# Design review: a minibinder against an Acidovorax DUF3617 family protein

The starting design was a 63-residue minibinder that lay with its second helix across a largely hydrophobic patch of its target, a DUF3617 family protein from Acidovorax.

Target sequence: MKTYVVLALAVVVHQAAWAQSVPTRKAGLWEVSIRAEGEAEALALKVLQCTDRASDALTLMSIAPGQENCRKPVVERLKTKGYRIRTACVVHEQRVNTVMDLRGDVTSRYEGRLETRYPTMASQTPSPKLFEGRWLGECRAGMRPGDMLLPNGVTVNVVDDRRRAEINQDHKGHKH

Starting design: MRKVVIKLAEGTDYDEVEDKVRDFFIKYGLYSSLESLSPFQALFLEQYLRQNGLDVTIEFVDD

Predicted complex (target, then binder):
Amino acid sequence: MKTYVVLALAVVVHQAAWAQSVPTRKAGLWEVSIRAEGEAEALALKVLQCTDRASDALTLMSIAPGQENCRKPVVERLKTKGYRIRTACVVHEQRVNTVMDLRGDVTSRYEGRLETRYPTMASQTPSPKLFEGRWLGECRAGMRPGDMLLPNGVTVNVVDDRRRAEINQDHKGHKH
Amino acid sequence: MRKVVIKLAEGTDYDEVEDKVRDFFIKYGLYSSLESLSPFQALFLEQYLRQNGLDVTIEFVDD
Repeated sequence: MKTYVVLALAVVVHQAAWAQSVPTRKAGLWEVSIRAEGEAEALALKVLQCTDRASDALTLMSIAPGQENCRKPVVERLKTKGYRIRTACVVHEQRVNTVMDLRGDVTSRYEGRLETRYPTMASQTPSPKLFEGRWLGECRAGMRPGDMLLPNGVTVNVVDDRRRAEINQDHKGHKH
Repeated sequence: MRKVVIKLAEGTDYDEVEDKVRDFFIKYGLYSSLESLSPFQALFLEQYLRQNGLDVTIEFVDD
């Protein structure tokens, strides 16, 4: 009688958990409008964002507060062809949790809803924000990825601001 | 990091602006400095102040 010893090799396939990444918008110039839910569309704030593939996670998420100090975002692909992006961040020692529901086409036109909650201030929950993005083509001459043109004509760069914040955190606690 | 500066139109009540800025920060659960606001947070603060009848402009200056 031959006894067969079957070695069951448990192949542990460590597929890195498929953490859905934050969706990446088409590179170029975007008009982003944002308003408080319940406010008239005429009150929407409009900015122009120049973005590229490398910086878009930062520029897309810049409409949410506290994005400089967050845990890794949790992204869900929704059955209705959208994304739900959850961030858990700390702003000035306060926890802030954000849920962004994004739908539409990140190459041409998208829209969504941003909810913000401060767990320690539950009685003062901000109104949700409604946002839209519309692709306008290439970035204007002289714009860099991360540039945002604000309604008052001022340009800020969120990539530079993030980099500056990282440098300042490295020097924190040193006063003379 | 860029500072956020509130520019007041002539005749704007400075004390009322301070009160409404504090209201904005309390309402959103923040103990923030103006210098630490993101661009979108600064734009919403400007809108909040203007909705309360205060003629202000938010500016960003290099620190």

On that helix, binder residues Pro39, Phe40, Leu43 and Phe44 covered target residues including Ile34, Leu45, Ile63, Met148 and Leu150. The binder's strands met the target around Val156, while its first helix and the following loop reached Pro126, Tyr118 and His92. All structures and changes in binding described here were computed, not measured.

## 1. Tyr31 to Gln

The first mutation changed binder Tyr31, a loop residue resting on target Gln94, to Gln. The design scored below the start and could not be placed reliably. Losing the ring may have loosened the loop's contact in this sequence.

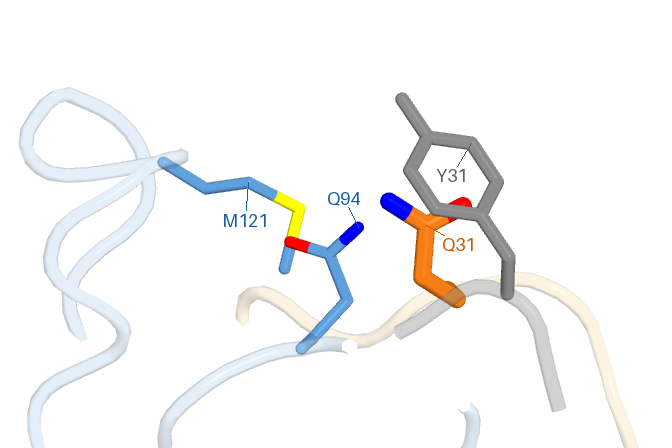
Tyr31 to Gln near target Gln94 and Met121, with the old side chain gray, the new one orange and target residues blue. Dashes in these pictures mark polar contacts in a single prediction; only those that persist from model to model count as bonds in the text.

## 2. Arg2 to Gln, Lys27 to Ala, Tyr28 to Arg and Leu43 to Phe

Among these binder residues, Arg2 formed a salt bridge with target Asp161, Lys27 grazed Gln124, Tyr28 rested on Pro126, and Leu43 covered Leu150 and Pro151. Together, the mutations were predicted to impair binding. No dependable pose emerged, and no single change could be blamed.

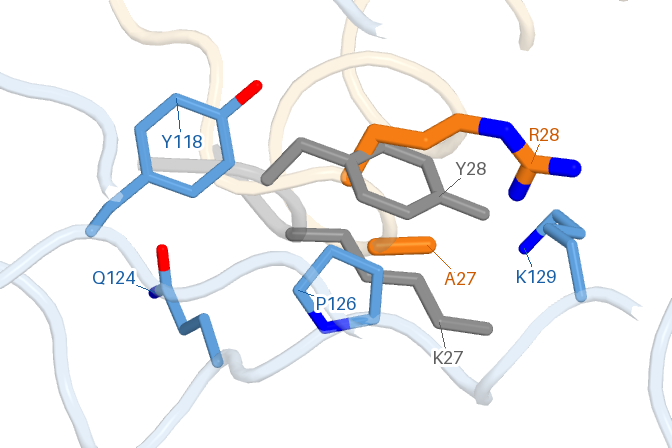
Tyr28 to Arg and Lys27 to Ala near target Tyr118, Gln124, Pro126 and Lys129.

## 3. Tyr28 to Phe

Binder Tyr28, on the first helix against target Pro126, became Phe. The design scored about level with the start, which remained the current lead. The new ring only brushed target Tyr118, Pro126 and Lys129, and binder Gln47 lost contact with target Leu45. The hydroxyl apparently contributed little.

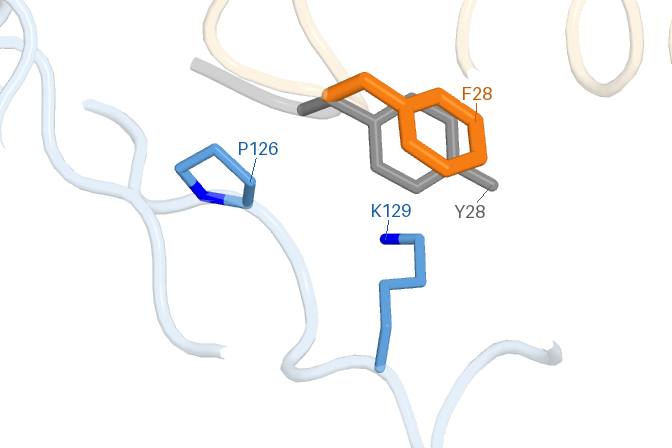
Tyr28 to Phe near target Pro126 and Lys129, with the old binder overlaid on the new pose.

## 4. Tyr31 to Thr

Binder Tyr31, against target Gln94, was shortened to Thr. Predicted binding was essentially unchanged, and the mutation was not kept. Thr scarcely reached Gln94, suggesting that the ring was dispensable and that its loss alone did not explain design 1.

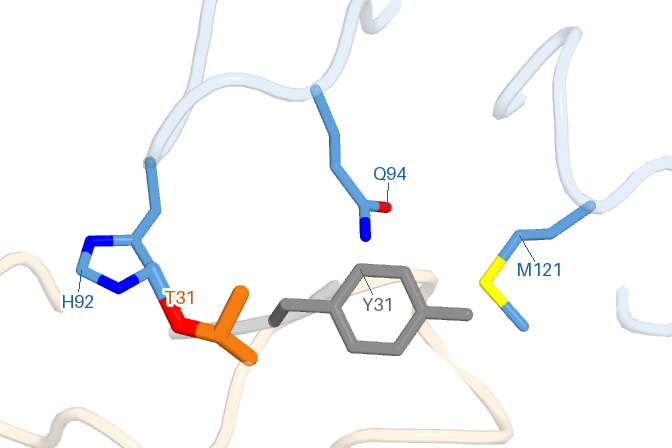
Tyr31 to Thr near target His92, Gln94 and Met121.

## 5. Met1 to Ala

The binder's first residue, Met1, which skimmed target Arg164 and Asn168, became Ala. By the model, this design was about as likely to bind as the current lead, which stayed. Ala kept only a faint contact with Asn168, consistent with a peripheral position.

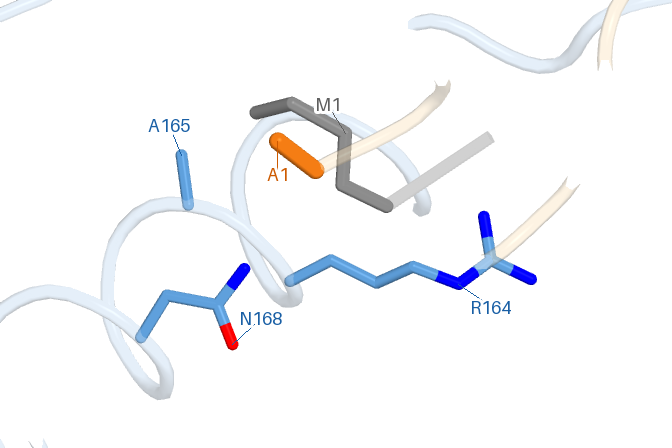
Met1 to Ala near target Arg164, Ala165 and Asn168.

## 6. Lys27 to Tyr, Leu43 to Phe, Phe44 to Trp and Phe60 to Met

Binder Lys27 grazed target Gln124, while Leu43 met Leu150 and Pro151, Phe44 met Ile34, Leu45 and Lys129, and Phe60 met Leu150, Val154 and Val156. Replacing all four gave a design that scored below the current lead and had no trustworthy pose. Larger rings may have crowded the second helix, but their effect was not isolated.

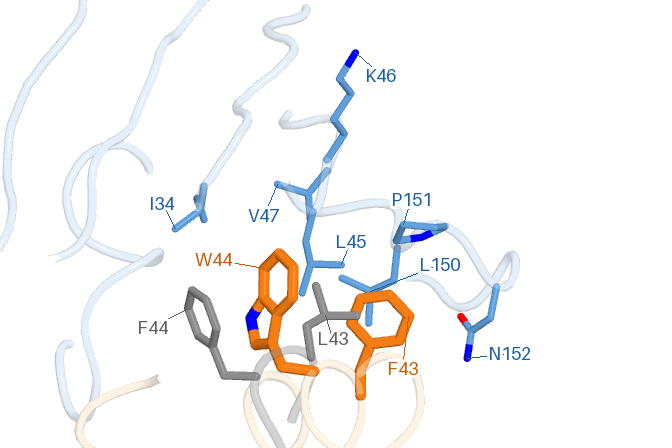
Phe44 to Trp and Leu43 to Phe near target Ile34, Leu45, Leu150 and Pro151.

## 7. Gln41 to Val

On the binder's second helix, Gln41 lay against target Pro65 and was changed to Val. This was predicted to diminish binding, and the pose became uncertain. Short, branched Val suits helices poorly and cannot hydrogen-bond through its side chain; either could have mattered.

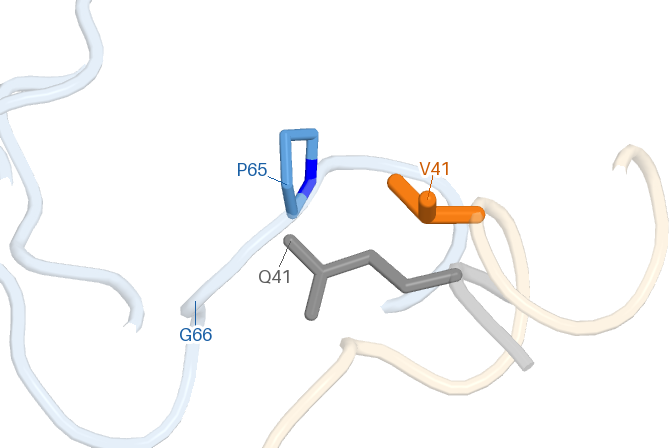
Gln41 to Val near target Pro65 and Gly66.

## 8. Phe60 to Lys

Lys replaced Phe60, which reached from the binder's second strand to target Leu150, Val154 and Val156. The model found the design less likely to bind and could not settle its position. A charged group was probably a poor match for these nonpolar neighbors.

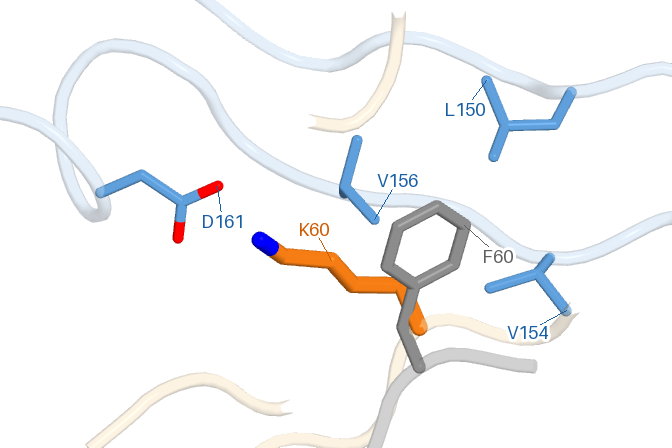
Phe60 to Lys, overlaid on the earlier pose, near target Leu150, Val154, Val156 and Asp161.

## 9. Arg2 to Gln and Gln51 to Ile

Binder Arg2 touched target Val156 and paired with Asp161, close to the like-charged Arg164, while binder Gln51 just reached target Glu39 and Leu43. The double mutant scored below the current lead, still the starting design, and gave no reliable pose. Losing the salt bridge was a plausible cause, although Arg2 was never mutated alone.

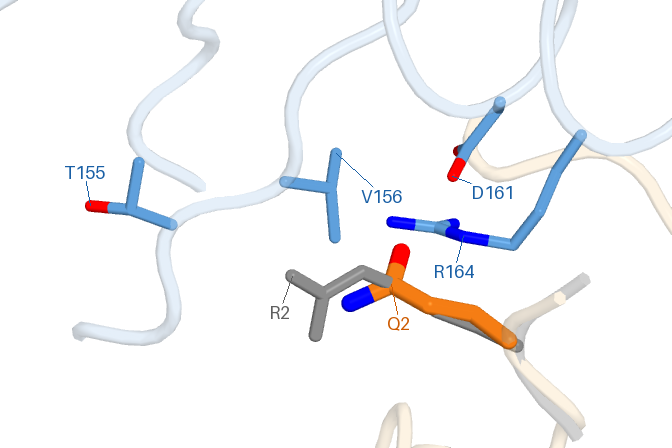
Arg2 to Gln, overlaid on the earlier pose, near target Val156, Asp161 and Arg164.

## 10. Tyr28 to Glu

Binder Tyr28, resting on target Pro126, became Glu. The design scored far above the start and became the current lead. Glu28 formed a hydrogen bond with target Ser127 and a salt bridge with Lys129. Elsewhere, binder Leu43 took over from Gln47 against target Leu45, and binder Pro39 left target Val156. The gain probably came from giving a polar, positively charged site an acidic partner, which neither Tyr nor Phe had supplied.

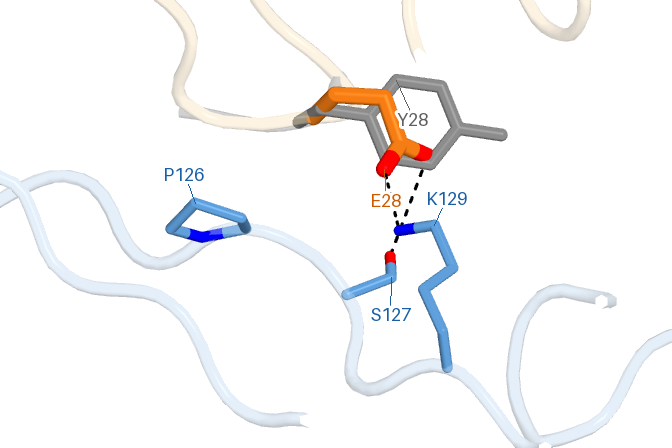
Tyr28 to Glu near target Pro126, Ser127 and Lys129, with the old binder overlaid on the new pose.

## 11. Tyr31 to Gln and Ser36 to Ala

In the binder's loop, Tyr31 now touched target Gln94 and Met121, and Ser36 touched His92. The paired mutations were predicted to improve binding and were carried forward. Gln31 retained only Gln94, and Ala36 stayed against His92, so the contacts did not explain the gain. Since Gln31 alone had scored below the start, Ala36 or the changed background may have been responsible.

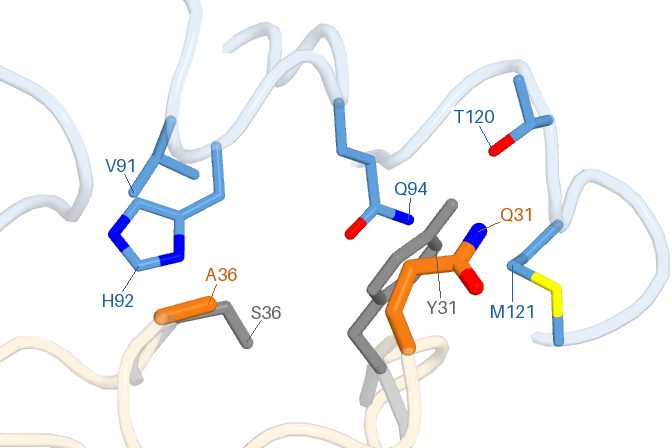
Tyr31 to Gln and Ser36 to Ala near target His92, Gln94 and Met121.

## 12. Phe40 to Ile

Binder Phe40, seated among target Ile34, Val47, Ser62, Ile63 and Met148, became Ile. The mutation was predicted to boost binding and joined the current lead. Ile40 touched only Ile63 and Met148, while binder Pro39 gained target Leu150. A smaller hydrophobic side chain may have let the helix settle more comfortably.

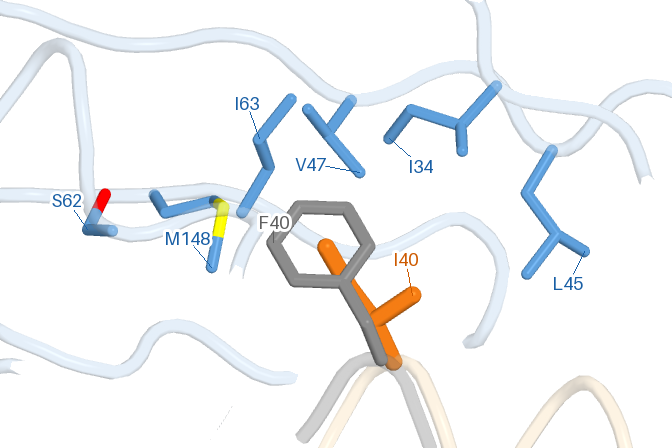
Phe40 to Ile near target Ile34, Val47, Ser62, Ile63 and Met148.

## 13. Glu35 to Ala

Ala replaced binder Glu35, a loop residue whose backbone hydrogen-bonded to target His92. Predicted binding held steady, and the current lead stood. The bond survived, as it needed no particular side chain, which probably explained the tolerance.

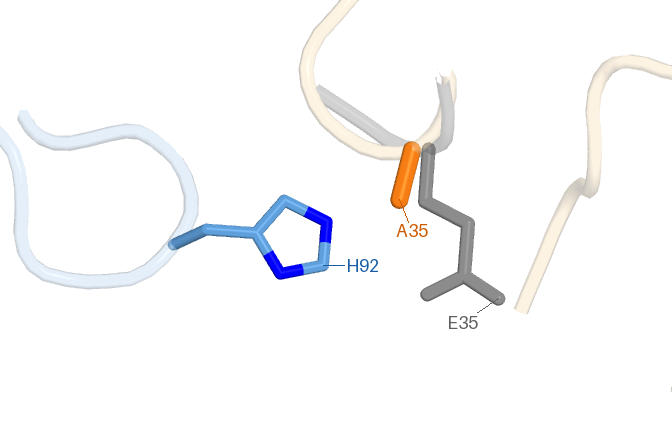
Glu35 to Ala near target His92.

## 14. Gln31 to Tyr

Binder Gln31, against target Gln94, was returned to Tyr. The design scored about the same as the current lead, so Gln stayed. Tyr also lay on Gln94, and binder Ile40 picked up target Ile34. This pointed indirectly to Ala36 as the useful mutation in design 11.

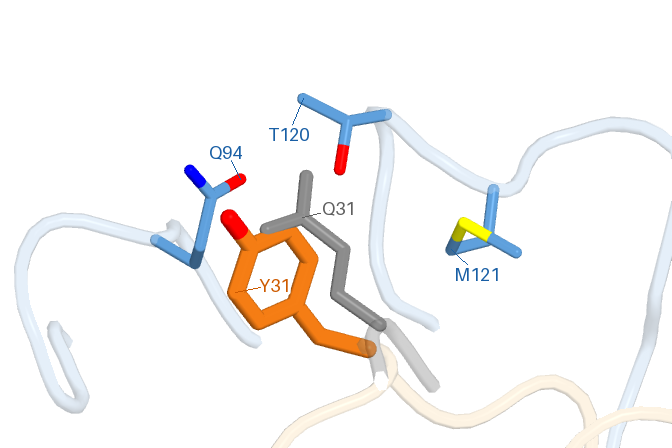
Gln31 to Tyr near target Gln94, Thr120 and Met121.

## 15. Leu30 to Ile, Ser32 to Ala, Ser33 to Pro and Glu35 to Ala

In the binder's loop, Leu30 touched target Tyr118, the Glu35 backbone bonded to His92, and neither serine held a lasting contact. With all four mutated, the design was more likely to bind, by the model, and became the current lead.

Ile30 kept Tyr118, Ala32 brushed Gln94 and Tyr118, and Pro33 settled against His92, although Ala35 lost the backbone bond. Binder Gln31 gained Tyr118, and Glu28 recovered a hydrogen bond to target Ser127 that had lapsed. Proline may have stiffened the loop, but the credit belonged to the group.

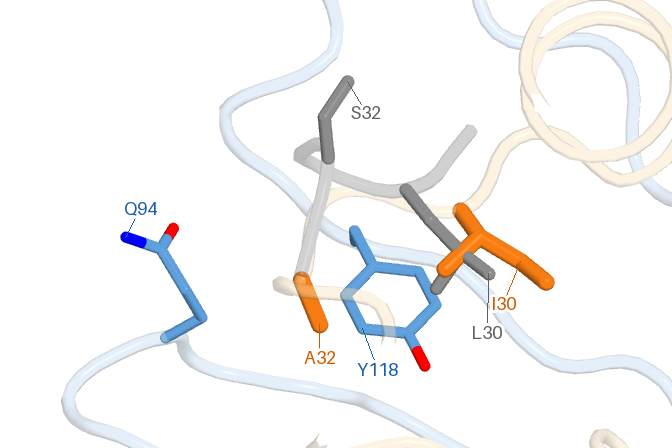
Leu30 to Ile and Ser32 to Ala near target Gln94 and Tyr118.

## 16. Ile40 to Phe

Binder Ile40, now against target Ile34, Ile63 and Met148, was returned to Phe. This was predicted to impair binding, so Ile stayed. The ring added target Val47 and Ser62, but binder Ala36, Pro39 and Phe60 lost His92, Val156 and Val154, respectively. In line with design 12, extra bulk here seemed to cost packing elsewhere.

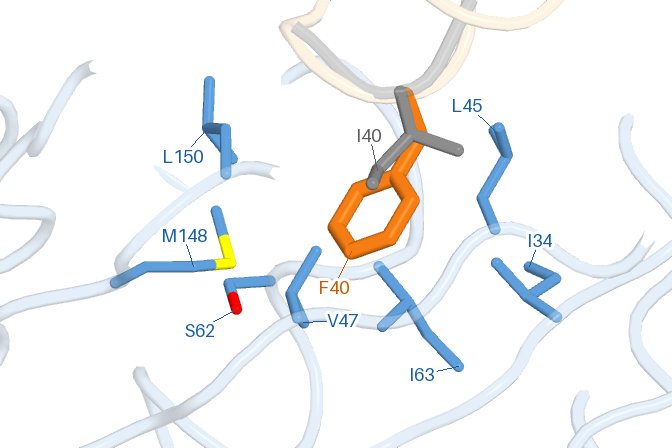
Ile40 to Phe near target Ile34, Val47, Ser62, Ile63 and Met148.

## The final design and what the target favored

Design 15 was the best overall, scoring far above the start with a confidently predicted interface. It carried Tyr28 to Glu, Leu30 to Ile, Tyr31 to Gln, Ser32 to Ala, Ser33 to Pro, Glu35 to Ala, Ser36 to Ala and Phe40 to Ile.

Final sequence: MRKVVIKLAEGTDYDEVEDKVRDFFIKEGIQAPLAALSPIQALFLEQYLRQNGLDVTIEFVDD

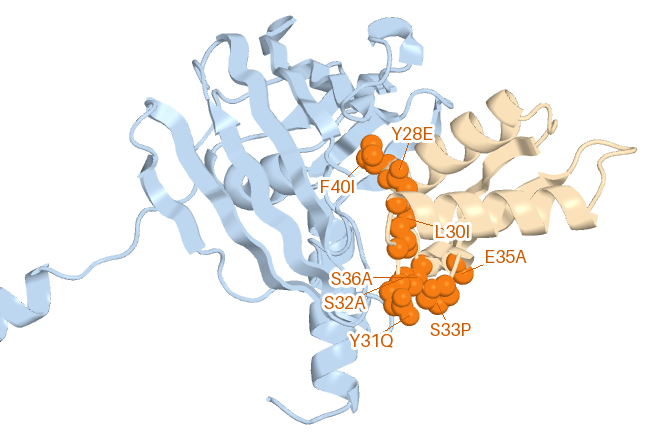
The final complex, with the target pale blue, the binder pale orange and side chains that differ from the start as orange spheres.

The predictions favored a hydrophobic center of binder Pro39, Ile40, Leu43, Phe44 and Phe60 over target Ile34, Leu45, Ile63, Met148 and Leu150, with Ile preferred to Phe at position 40. At the edge, the clearest preference was for acidic Glu28 facing target Ser127 and Lys129. The best design also kept binder Arg2 paired with target Asp161, and Gln41 against target Pro65 and hydrogen-bonded to Tyr118. Its loop presented Ile30, Pro33 and Ala36 to target Tyr118 and His92, a combination never resolved into single effects.

The predictions argued against Lys at binder position 60, Val at 41 and an aromatic ring at 40, and less certainly against removing Arg2 or enlarging positions 43 and 44.